# Antibody Fv design against a DUF4286 family protein

The target was a DUF4286 family protein from Novosphingobium sp.

Target sequence: MAKYVMVVPTAPTRGQDDDYNAWYDNVHVGEVCSIPGINSCRRFEAAPDSSPNDPPSPYLAIYEIETDDVDSVVAELSRQAGAGEMNMSPALDLEQARMWVYRQR

Starting Fv, numbered sequentially along each chain: VH: EVQLVQSGAEVKKPGESLNISCKASGYTSTYDWDAWVRQLPGKGLEWMGIIFLADSYTRYSPSFQGQVTISADKSISTAYLQWRSLKASDSAVYYCARQYFMGPYFALWGRGTLVTVSS VL: QSVLTQPPSVSGAPGQRVTISCAGSSSDIDDGYLVYWYQQLPGTAPKLLIYGNDRRPSGVPDRFSGSKSGTSASLAITGLQAEDEADYYCQSLILKNTPLYVFGTGTKVTVL

Modelled complex:
């Protein structure tokens, strides 16, 4: 199996940080990590005062993935999100969400 | 920039099939969903169904289940709508729309394909 | 089957405020579902106007606003302008045994 990280910068809907963080921590991480191959998630807040470049988002999730087929892992996540099988929150600003996958060297 | 490019207008007779396409141009992902939406003349939008490009998982509206086939070719980022036997009442504009990223809504739309079904 | 009911038409003079209701009429629609709005200018494809009940995509003027209470949602247009003359549709995802995308019945906005 190969190891990857899925890097997910996101932002709350304006003024809804508390609802967004509670949902993300208590609901969303668990649902994403239930997908085979996605093992864990660490969440971070931007540190703009310590960043030479502007962070792309106020919050960041990094998921650890171990799989023989990363395309299938990403496809299953995308299928569940698009099929309405995840509990999505209006406190998440979907327009600002991004997702990148990096393979561990 | 991503655009959905739909196939050209069709003039059909009752009983004929309809096969129209929707191709994404520009950078795209196979992890997107494409929907087909019908608009009868002077009427509202009707969701016909949706397909996940990566594995061709499909869902149909109950009104269109068994009436149409939605398919895709992920290698060319193209979705298809096939209707086996058209009726004159199916004269409409058919839109494709793409669920762009992570949400159950349609951020990107094709320009529509006009289908005219007449004897 | 699930239906999102909108008034067939609303009208207003330039500068006025108009509102468009979008009401659920089925047990499949509840407080948990998000509502989305689309604008369809004459002769054009629909365009996303509001997502997640009340969020505006980049490029949508702030005179457009959405809200939701229970199974009912509303789109408001303040400072009505001639270019706002269009059809407006709400949309939701109904999750039961299978996901179902439902468009509202549509509202024609006329600028007097």
């Amino acid at each position: 199996m190969a190891k990857y990280v899925m890097v997910v910068p996101t932002a709350p809907t304006r003024g809804q940080d508390d609802d967004y963080n509670a949902w993300y921590d208590n609901v969303h991480v668990g649902e994403v990590c239930s997908i085979p191959g996605i093992n864990s998630c660490r969440r971070f807040e931007a540190a703009p005062d310590s960043s030479p470049n502007d962070p792309p988002s106020p919050y960041l999730a990094i998921y650890e993935i171990e799989t023989d087929d990363v395309d299938s892992v990403v496809a299953e996540l995308s299928r569940q999100a698009g099929a309405g099988e995840m509990n999505m929150s209006p406190a998440l600003d979907l327009e600002q969400a991004r997702m990148w996958v990096y393979r561990q060297r | 920039e991503v655009q959905l490019v739909q196939s050209g207008a069709e003039v059909k007779k009752p009983g004929e099939s309809l096969n129209i396409s929707c191709k994404a141009s520009g950078y795209t992902s196979t992890y997107d969903w494409d929907a087909w939406v019908r608009q009868l003349p002077g009427k509202g939008l009707e969701w016909m169904g949706i397909i996940f490009l990566a594995d061709s998982y499909t869902r149909y509206s109950p009104s269109f289940q068994g009436q149409v086939t939605i398919s895709a070719d992920k290698s060319i980022s193209t979705a298809y709508l096939q209707w086996r036997s058209l009726k004159a009442s199916d004269s409409a504009v058919y839109y494709c729309a793409r669920q762009y990223f992570m949400g159950p809504y349609f951020a990107l739309w094709g320009r529509g394909t006009l289908v005219t079904v007449s004897s | 089957q699930s239906v999102l009911t909108q008034p067939p038409s609303v009208s207003g003079a330039p500068g006025q405020r108009v509102t468009i209701s979008c009401a659920g009429s089925s047990s499949d629609i509840d407080d948990g579902y998000l509502v989305y709005w689309y604008q369809q200018l004459p002769g054009t494809a629909p365009k996303l106007l509001i997502y997640g009940n009340d969020r505006r995509p980049s490029g949508v003027p702030d005179r457009f606003s959405g809200s939701k209470s229970g199974t009912s949602a509303s789109l408001a247009i303040t400072g009505l302008q001639a270019e706002d003359e269009a059809d407006y549709y709400c949309q939701s995802l109904i999750l039961k045994n299978t996901p179902l995308y439902v468009f509202g019945t549509g509202t024609k906005v006329t600028v007097l």

All structures here were predicted, and the effects were computed at the binding interface rather than measured.

## Candidate 1

Heavy-chain Q99->E was combined with light-chain G52->L and R55->S, and the predicted effect was negative. Heavy-chain Q99 had rested against target G82, and light-chain G52 had grazed target P90. Light-chain R55 had touched target T13 and formed a salt bridge with target D93.

The variant could not be placed reliably, so its contacts were unknown. Losing the charge pair or crowding the proline may have contributed. The starting sequence remained the working design.

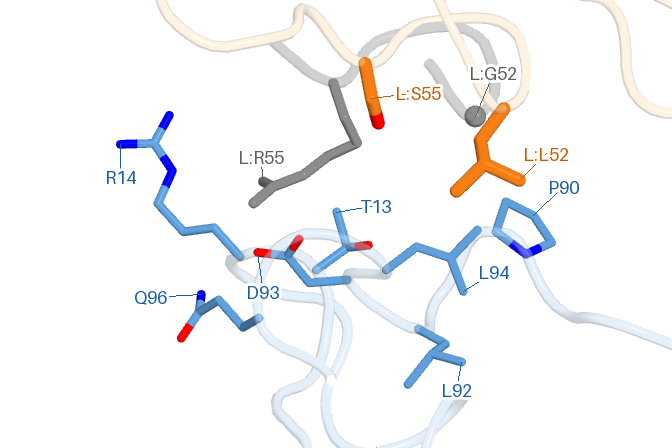
Light-chain R55->S and G52->L near target T13, P90 and D93, with old side chains in gray, new ones in orange and target residues in blue. Here and below, any dashes link polar atoms that lie close in one sampled model; the description keeps to bonds found in a majority of the models.

## Candidate 2

Heavy-chain D55->A and F101->G, together with light-chain Y51->E, were expected to hurt. Heavy-chain D55 had only brushed target R79, but heavy-chain F101 had lain against target M99, and light-chain Y51, a framework residue, had hydrogen-bonded to target D93 and contacted target E95.

No dependable binding mode emerged. Plausibly, glycine gave up a nonpolar contact while glutamate brought negative charge toward an already acidic patch.

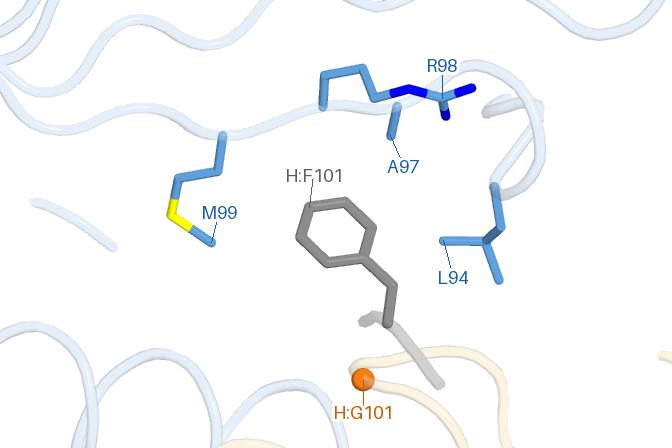
Heavy-chain F101->G beside target L94, A97, R98 and M99.

## Candidate 3

For heavy-chain W33->M with light-chain L34->V and G52->Y, the predicted effect was negative. Heavy-chain W33, in CDR-H1, had hydrogen-bonded to the backbone of target S78 and covered target R79, G82 and A83. Light-chain L34 and, marginally, G52 had met target P90.

The new complex was too uncertain to read. Methionine lacks the broad ring and NH donor of tryptophan, a possible cause, although the light-chain mutations could also have mattered.

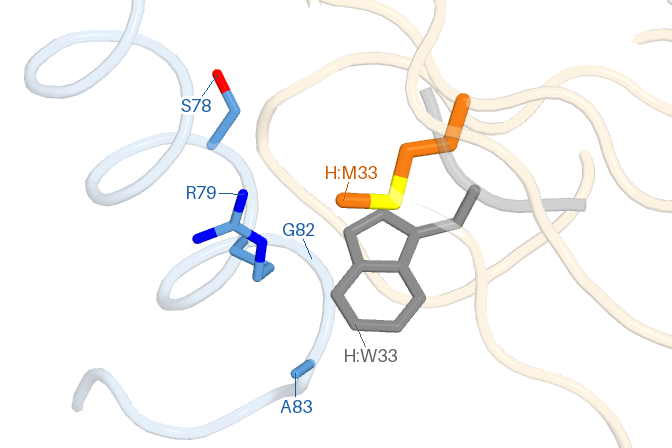
Heavy-chain W33->M with target S78, R79, G82 and A83.

## Candidate 4

The heavy-chain mutations Y31->P, A54->I and Q99->T were expected to hurt. Heavy-chain Y31 had hydrogen-bonded to target D71 and leaned on target V74 and A75. Heavy-chain A54 had just reached target A75, and heavy-chain Q99 had met target G82.

This variant also lacked a trustworthy placement. Proline removed an aromatic ring from the helix contact and might have distorted CDR-H1, but its share of the result was not isolated.

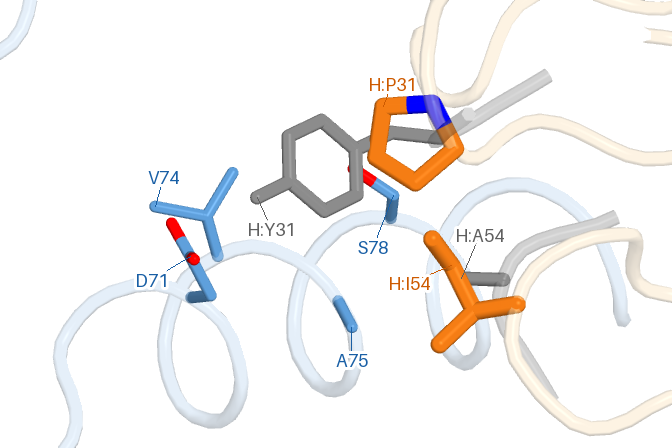
Heavy-chain Y31->P and A54->I, laid onto the earlier design's pose, near target D71, V74, A75 and S78.

## Candidate 5

On its own, heavy-chain W33->I had a negative predicted effect. This single mutation was enough to leave the antibody's position on the target uncertain. A short, branched isoleucine cannot donate the tryptophan's hydrogen bond to the target S78 backbone, and it probably could not span the helix surface from target R79 to A83.

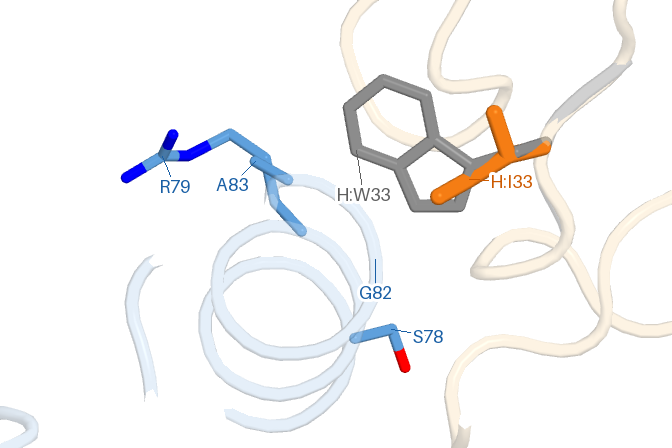
Heavy-chain W33->I, overlaid on the earlier design's pose, with target S78, R79, G82 and A83.

## Candidate 6

Heavy-chain Y31->F, Y100->S and P104->V were expected to help greatly. Without the hydroxyl, heavy-chain F31 lost the hydrogen bond to target D71 but sat against target D71, V74 and A75. In CDR-H3, heavy-chain position 100 had no persistent target contact before or after, while V104 gained a light touch on target A81, G82 and G84.

Elsewhere, heavy-chain M102 gained contact with target A81, and heavy-chain Y57 left target R79. Replacing a proline and a bulky tyrosine may have let CDR-H3 settle against these small target residues, although no single mutation could be credited. This candidate became the working design.

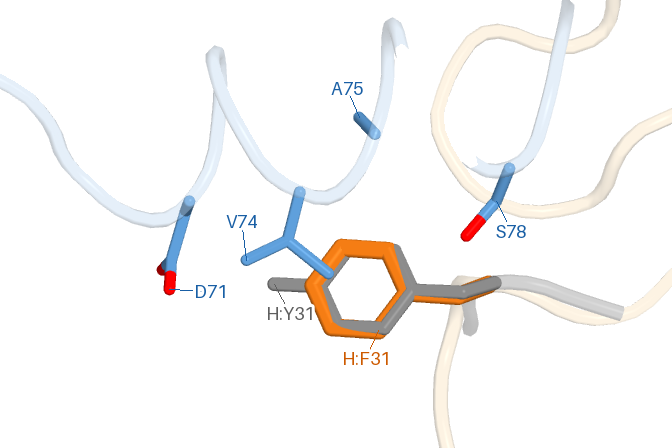
Heavy-chain Y31->F beside target D71, V74, A75 and S78.

## Candidate 7

Heavy-chain F52->L and D55->Q were paired with light-chain L34->I, for a negative predicted effect. In CDR-H2, heavy-chain L52 kept target S78 and R79 but lost A75, while heavy-chain Q55 reached target A75 and R79. Light-chain I34 retained only a marginal contact with target P90.

New hydrogen bonds formed to target S78, but heavy-chain Q99 lost its bond to the target G82 backbone, and heavy-chain W33 and F101 lost target A83 and A97, respectively. These mixed changes did not identify a cause, and the mutations were dropped.

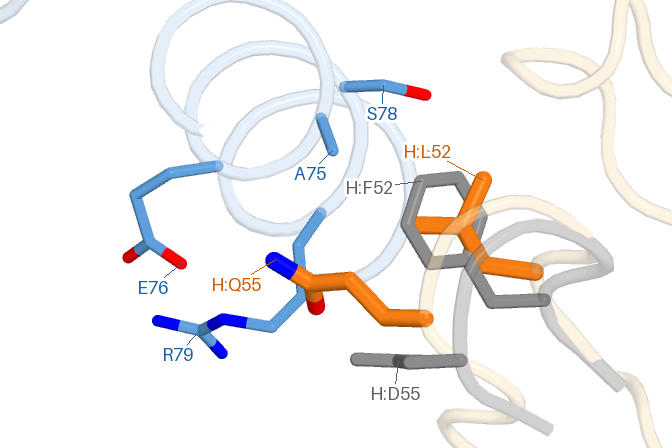
Heavy-chain F52->L and D55->Q near target A75, S78 and R79.

## Candidate 8

The single mutation heavy-chain A107->K was expected to help. Alanine at this CDR-H3 position had made no lasting target contact, whereas the long, positively charged lysine lay against target E95 and formed a salt bridge with it.

Heavy-chain Y105 also gained a hydrogen bond to target E95, and light-chain Y51 added packing against target D93. In this background, the benefit may have come from the whole cluster around the acidic patch as much as from the charge pair. The lysine entered the working design.

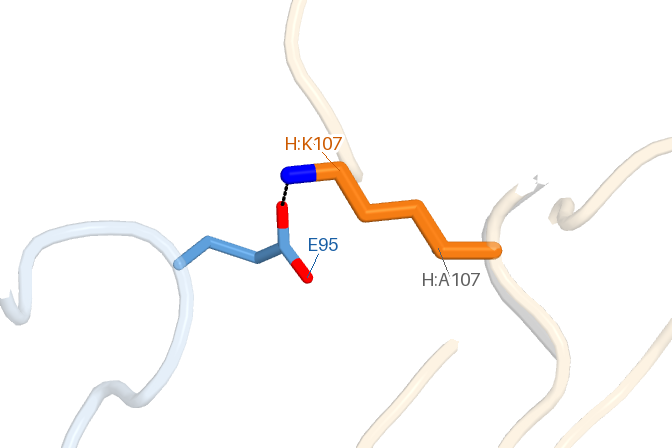
Heavy-chain A107->K with target E95.

## Candidate 9

Heavy-chain F101->L with light-chain R55->N and P99->W had an essentially neutral predicted effect. Heavy-chain F101 had spanned target A97, R98 and M99, and the smaller leucine kept only M99. Light-chain N55 preserved the arginine's hydrogen bond and contact with target T13, but not its bond to the target P90 backbone.

Light-chain W99 met target A83 more fully than proline had, heavy-chain M102 reached target M99, and light-chain R56 came near the similarly charged target R14. Gains and losses may have cancelled. The working design was unchanged.

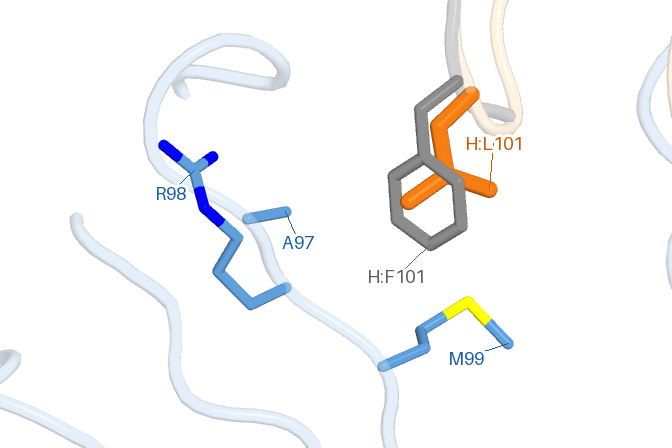
Heavy-chain F101->L beside target A97, R98 and M99.

## Candidate 10

With heavy-chain M102->L and light-chain R55->N and L100->R, the predicted effect was positive. Heavy-chain M102 had contacted target L77 and A81, and leucine kept only A81. Light-chain N55 again held target T13 while giving up the bond to the target P90 backbone. Light-chain position 100, in CDR-L3, had no stable target contact with either side chain.

The contacts did not explain the gain, which might have reflected loop shape. All three mutations were carried into the working design.

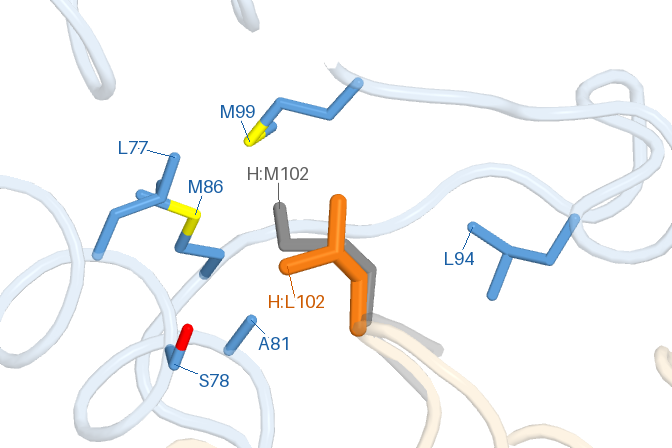
Heavy-chain M102->L among target L77, A81, M86, L94 and M99.

## Candidate 11

Heavy-chain T30->I, D55->N and Y57->F were expected to hurt badly. Heavy-chain position 30 still had no steady contact, and position 55 still only skimmed target R79. Heavy-chain F57, unlike the tyrosine, pressed against target R79 and A83.

The antibody shifted on the target, however. Heavy-chain W33 lost its bond to the target S78 backbone and its contact with target A83, and heavy-chain F52 lost target R79. The new phenylalanine may have competed with these rings for the same helix surface. The candidate was discarded.

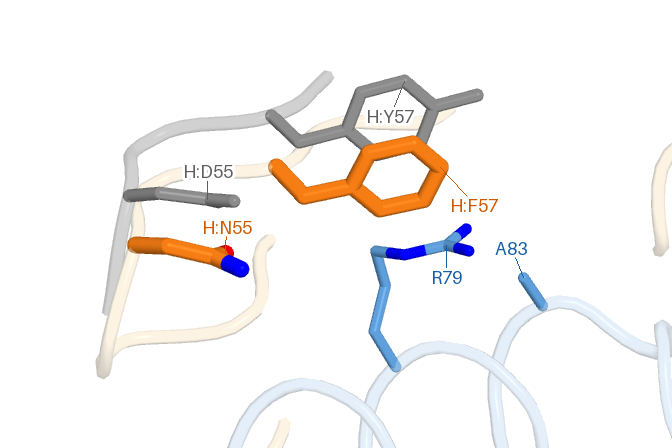
Heavy-chain Y57->F and D55->N near target R79 and A83.

## Candidate 12

Heavy-chain W33->I, now applied alone to the current working design, had a strongly negative predicted effect. Isoleucine kept contact with target G82 but lost target R79, A83 and the hydrogen bond to the S78 backbone.

New contacts from heavy-chain Y57 to target R79 and from light-chain L93 to target G84 did not compensate. Hydrophobicity alone therefore seemed insufficient here. Glycine and alanine leave the helix backbone exposed, which probably suited a flat ring carrying a hydrogen-bond donor.

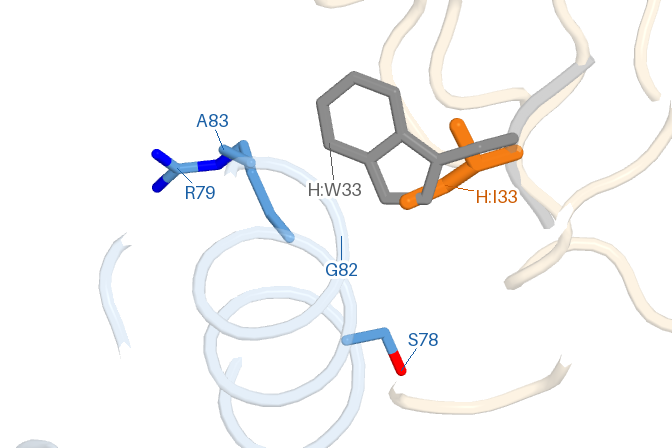
Heavy-chain W33->I beside target S78, R79, G82 and A83.

## Candidate 13

Combining heavy-chain T30->I and W33->I with light-chain L34->I was expected to hurt severely. Heavy-chain I33 merely grazed target S78 and G82, heavy-chain I30 made no consistent contact, and light-chain I34 stayed against target P90.

Heavy-chain F52 also lost target A75, and light-chain N55 lost its hold on target T13. Because the tryptophan mutation alone had caused a large setback, it was the likeliest cause here too. Nothing was kept.

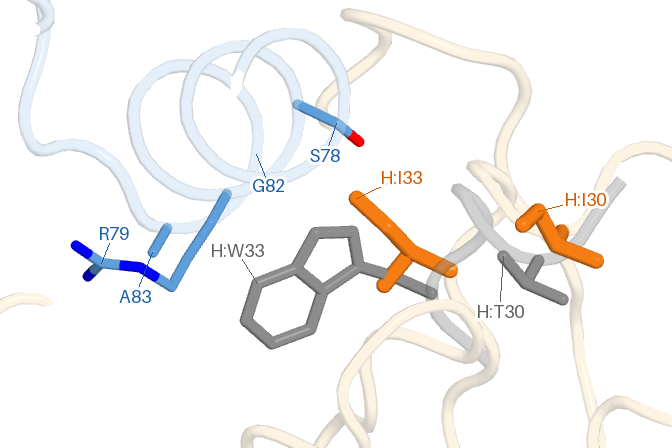
Heavy-chain W33->I and T30->I with target S78, R79, G82 and A83.

## Candidate 14

Heavy-chain F52->L with light-chain L34->I and D54->T was expected to make little difference. Heavy-chain L52 again kept target S78 and R79 but lost A75. Light-chain I34 contacted target S89 as well as P90, and light-chain T54 brushed target T13 and Q16 as the aspartate had.

Heavy-chain W33 and the F31 backbone gained hydrogen bonds to target S78, while heavy-chain W33 and R59 lost target A83. The mutations shared with candidate 7 thus seemed tolerable here, pointing to heavy-chain D55->Q or the earlier background as the difficulty there. The working design stayed as it was.

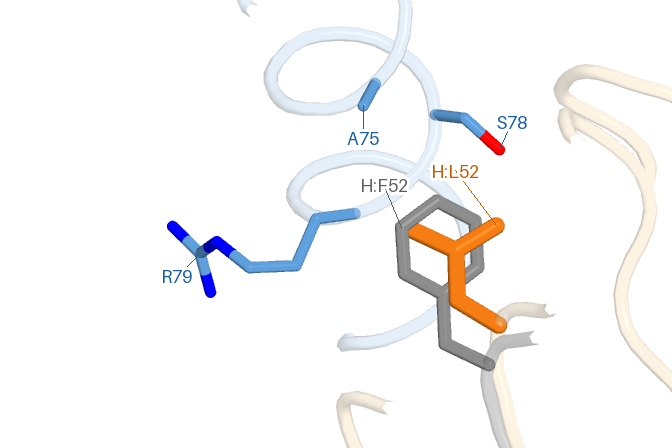
Heavy-chain F52->L near target A75, S78 and R79.

## Candidate 15

For heavy-chain F101->I with light-chain Y51->N and Y101->R, the predicted effect was strongly negative. Heavy-chain F101 had rested on target R98 and M99, whereas isoleucine made only glancing contact with target S78, A81 and M99. Light-chain N51 hydrogen-bonded to target E95 but lost D93. Light-chain R101 preserved the bond to the target G82 backbone.

Heavy-chain L102 and V104 also came away from target A81 and G82, respectively. A looser CDR-H3 fit and the loss of target D93 were both plausible causes. The candidate was set aside.

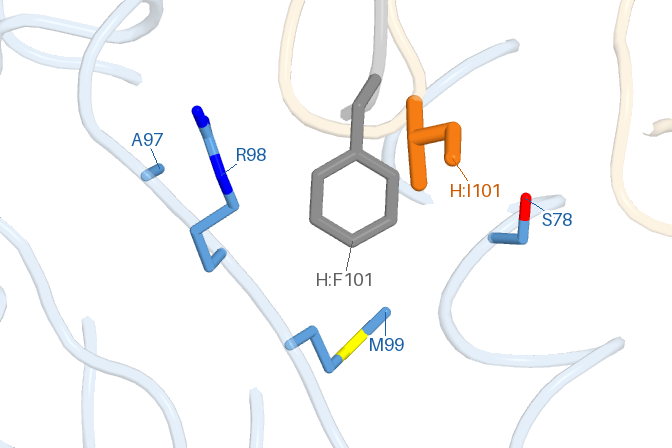
Heavy-chain F101->I with target S78, A97, R98 and M99.

## Candidate 16

Heavy-chain F52->W alone was expected to hurt a great deal. Phenylalanine had fitted against target A75, S78 and R79, but with tryptophan no reliable arrangement of the complex was found. Since the smaller leucine had been tolerated in candidate 14, the likely problem was too much bulk between CDR-H2 and the helix. Phenylalanine was retained.

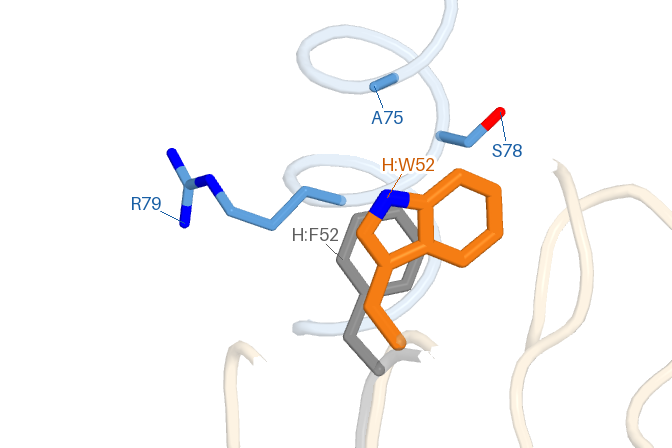
Heavy-chain F52->W beside target A75, S78 and R79.

## Candidate 17

The reversion heavy-chain K107->A had a roughly neutral predicted effect. Alanine lost the salt bridge and scarcely reached target E95. The lysine's benefit in candidate 8 therefore appeared to depend on context, and the mutations from candidate 10 may have made it dispensable, although the contacts did not show how. The working design kept the lysine.

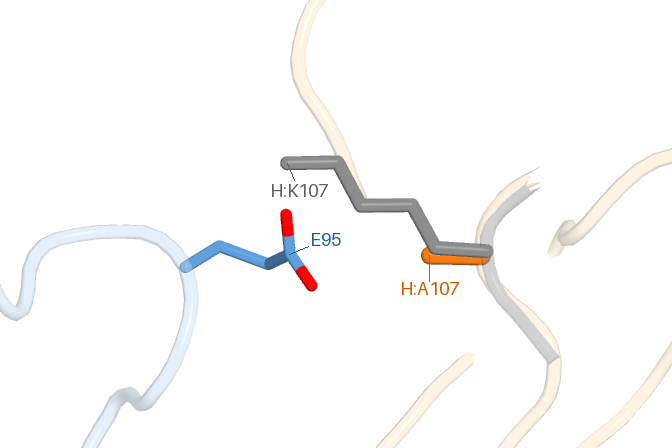
Heavy-chain K107->A with target E95.

## Final design

Candidate 10 was the best overall, with a predicted interface that was confident and far better than the starting one. It carried heavy-chain Y31->F, Y100->S, M102->L, P104->V and A107->K, and light-chain R55->N and L100->R.

Final sequence: VH: EVQLVQSGAEVKKPGESLNISCKASGYTSTFDWDAWVRQLPGKGLEWMGIIFLADSYTRYSPSFQGQVTISADKSISTAYLQWRSLKASDSAVYYCARQSFLGVYFKLWGRGTLVTVSS VL: QSVLTQPPSVSGAPGQRVTISCAGSSSDIDDGYLVYWYQQLPGTAPKLLIYGNDNRPSGVPDRFSGSKSGTSASLAITGLQAEDEADYYCQSLILKNTPRYVFGTGTKVTVL

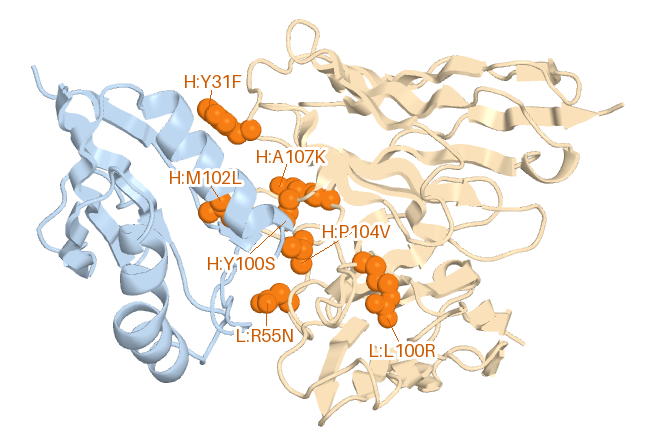
The whole final complex, with the target in pale blue, the binder in pale orange and side chains that differ from the start as orange spheres.

## What the target wants from a binder

Along the target helix from V74 to A83, the predictions favored well-fitted nonpolar side chains and hydrogen bonds to exposed backbone. Tryptophan at heavy-chain 33 had the clearest support. Heavy-chain 52 suited phenylalanine and tolerated leucine in one combination. Heavy-chain F31, L102 and V104 added nonpolar contact, though each arrived with other mutations. Heavy-chain Q99 and light-chain Y101 bonded to the target G82 backbone, and heavy-chain R59 to that of target A83.

Beyond that helix, the favored design kept aromatic rings at heavy-chain 101, against target R98 and M99, and at heavy-chain 105 and light-chain 51, where tyrosines hydrogen-bonded to target E95 and D93, respectively. An aliphatic residue at light-chain 34 covered target P90, and a polar one at light-chain 55 held target T13. Lysine at heavy-chain 107 complemented target E95 but was ultimately optional.

The predictions disfavored aliphatic replacements for heavy-chain W33 and tryptophan at heavy-chain 52. They also went against combinations that stripped the rings from both heavy-chain 101 and light-chain 51, or that added CDR-H2 contacts while displacing heavy-chain W33.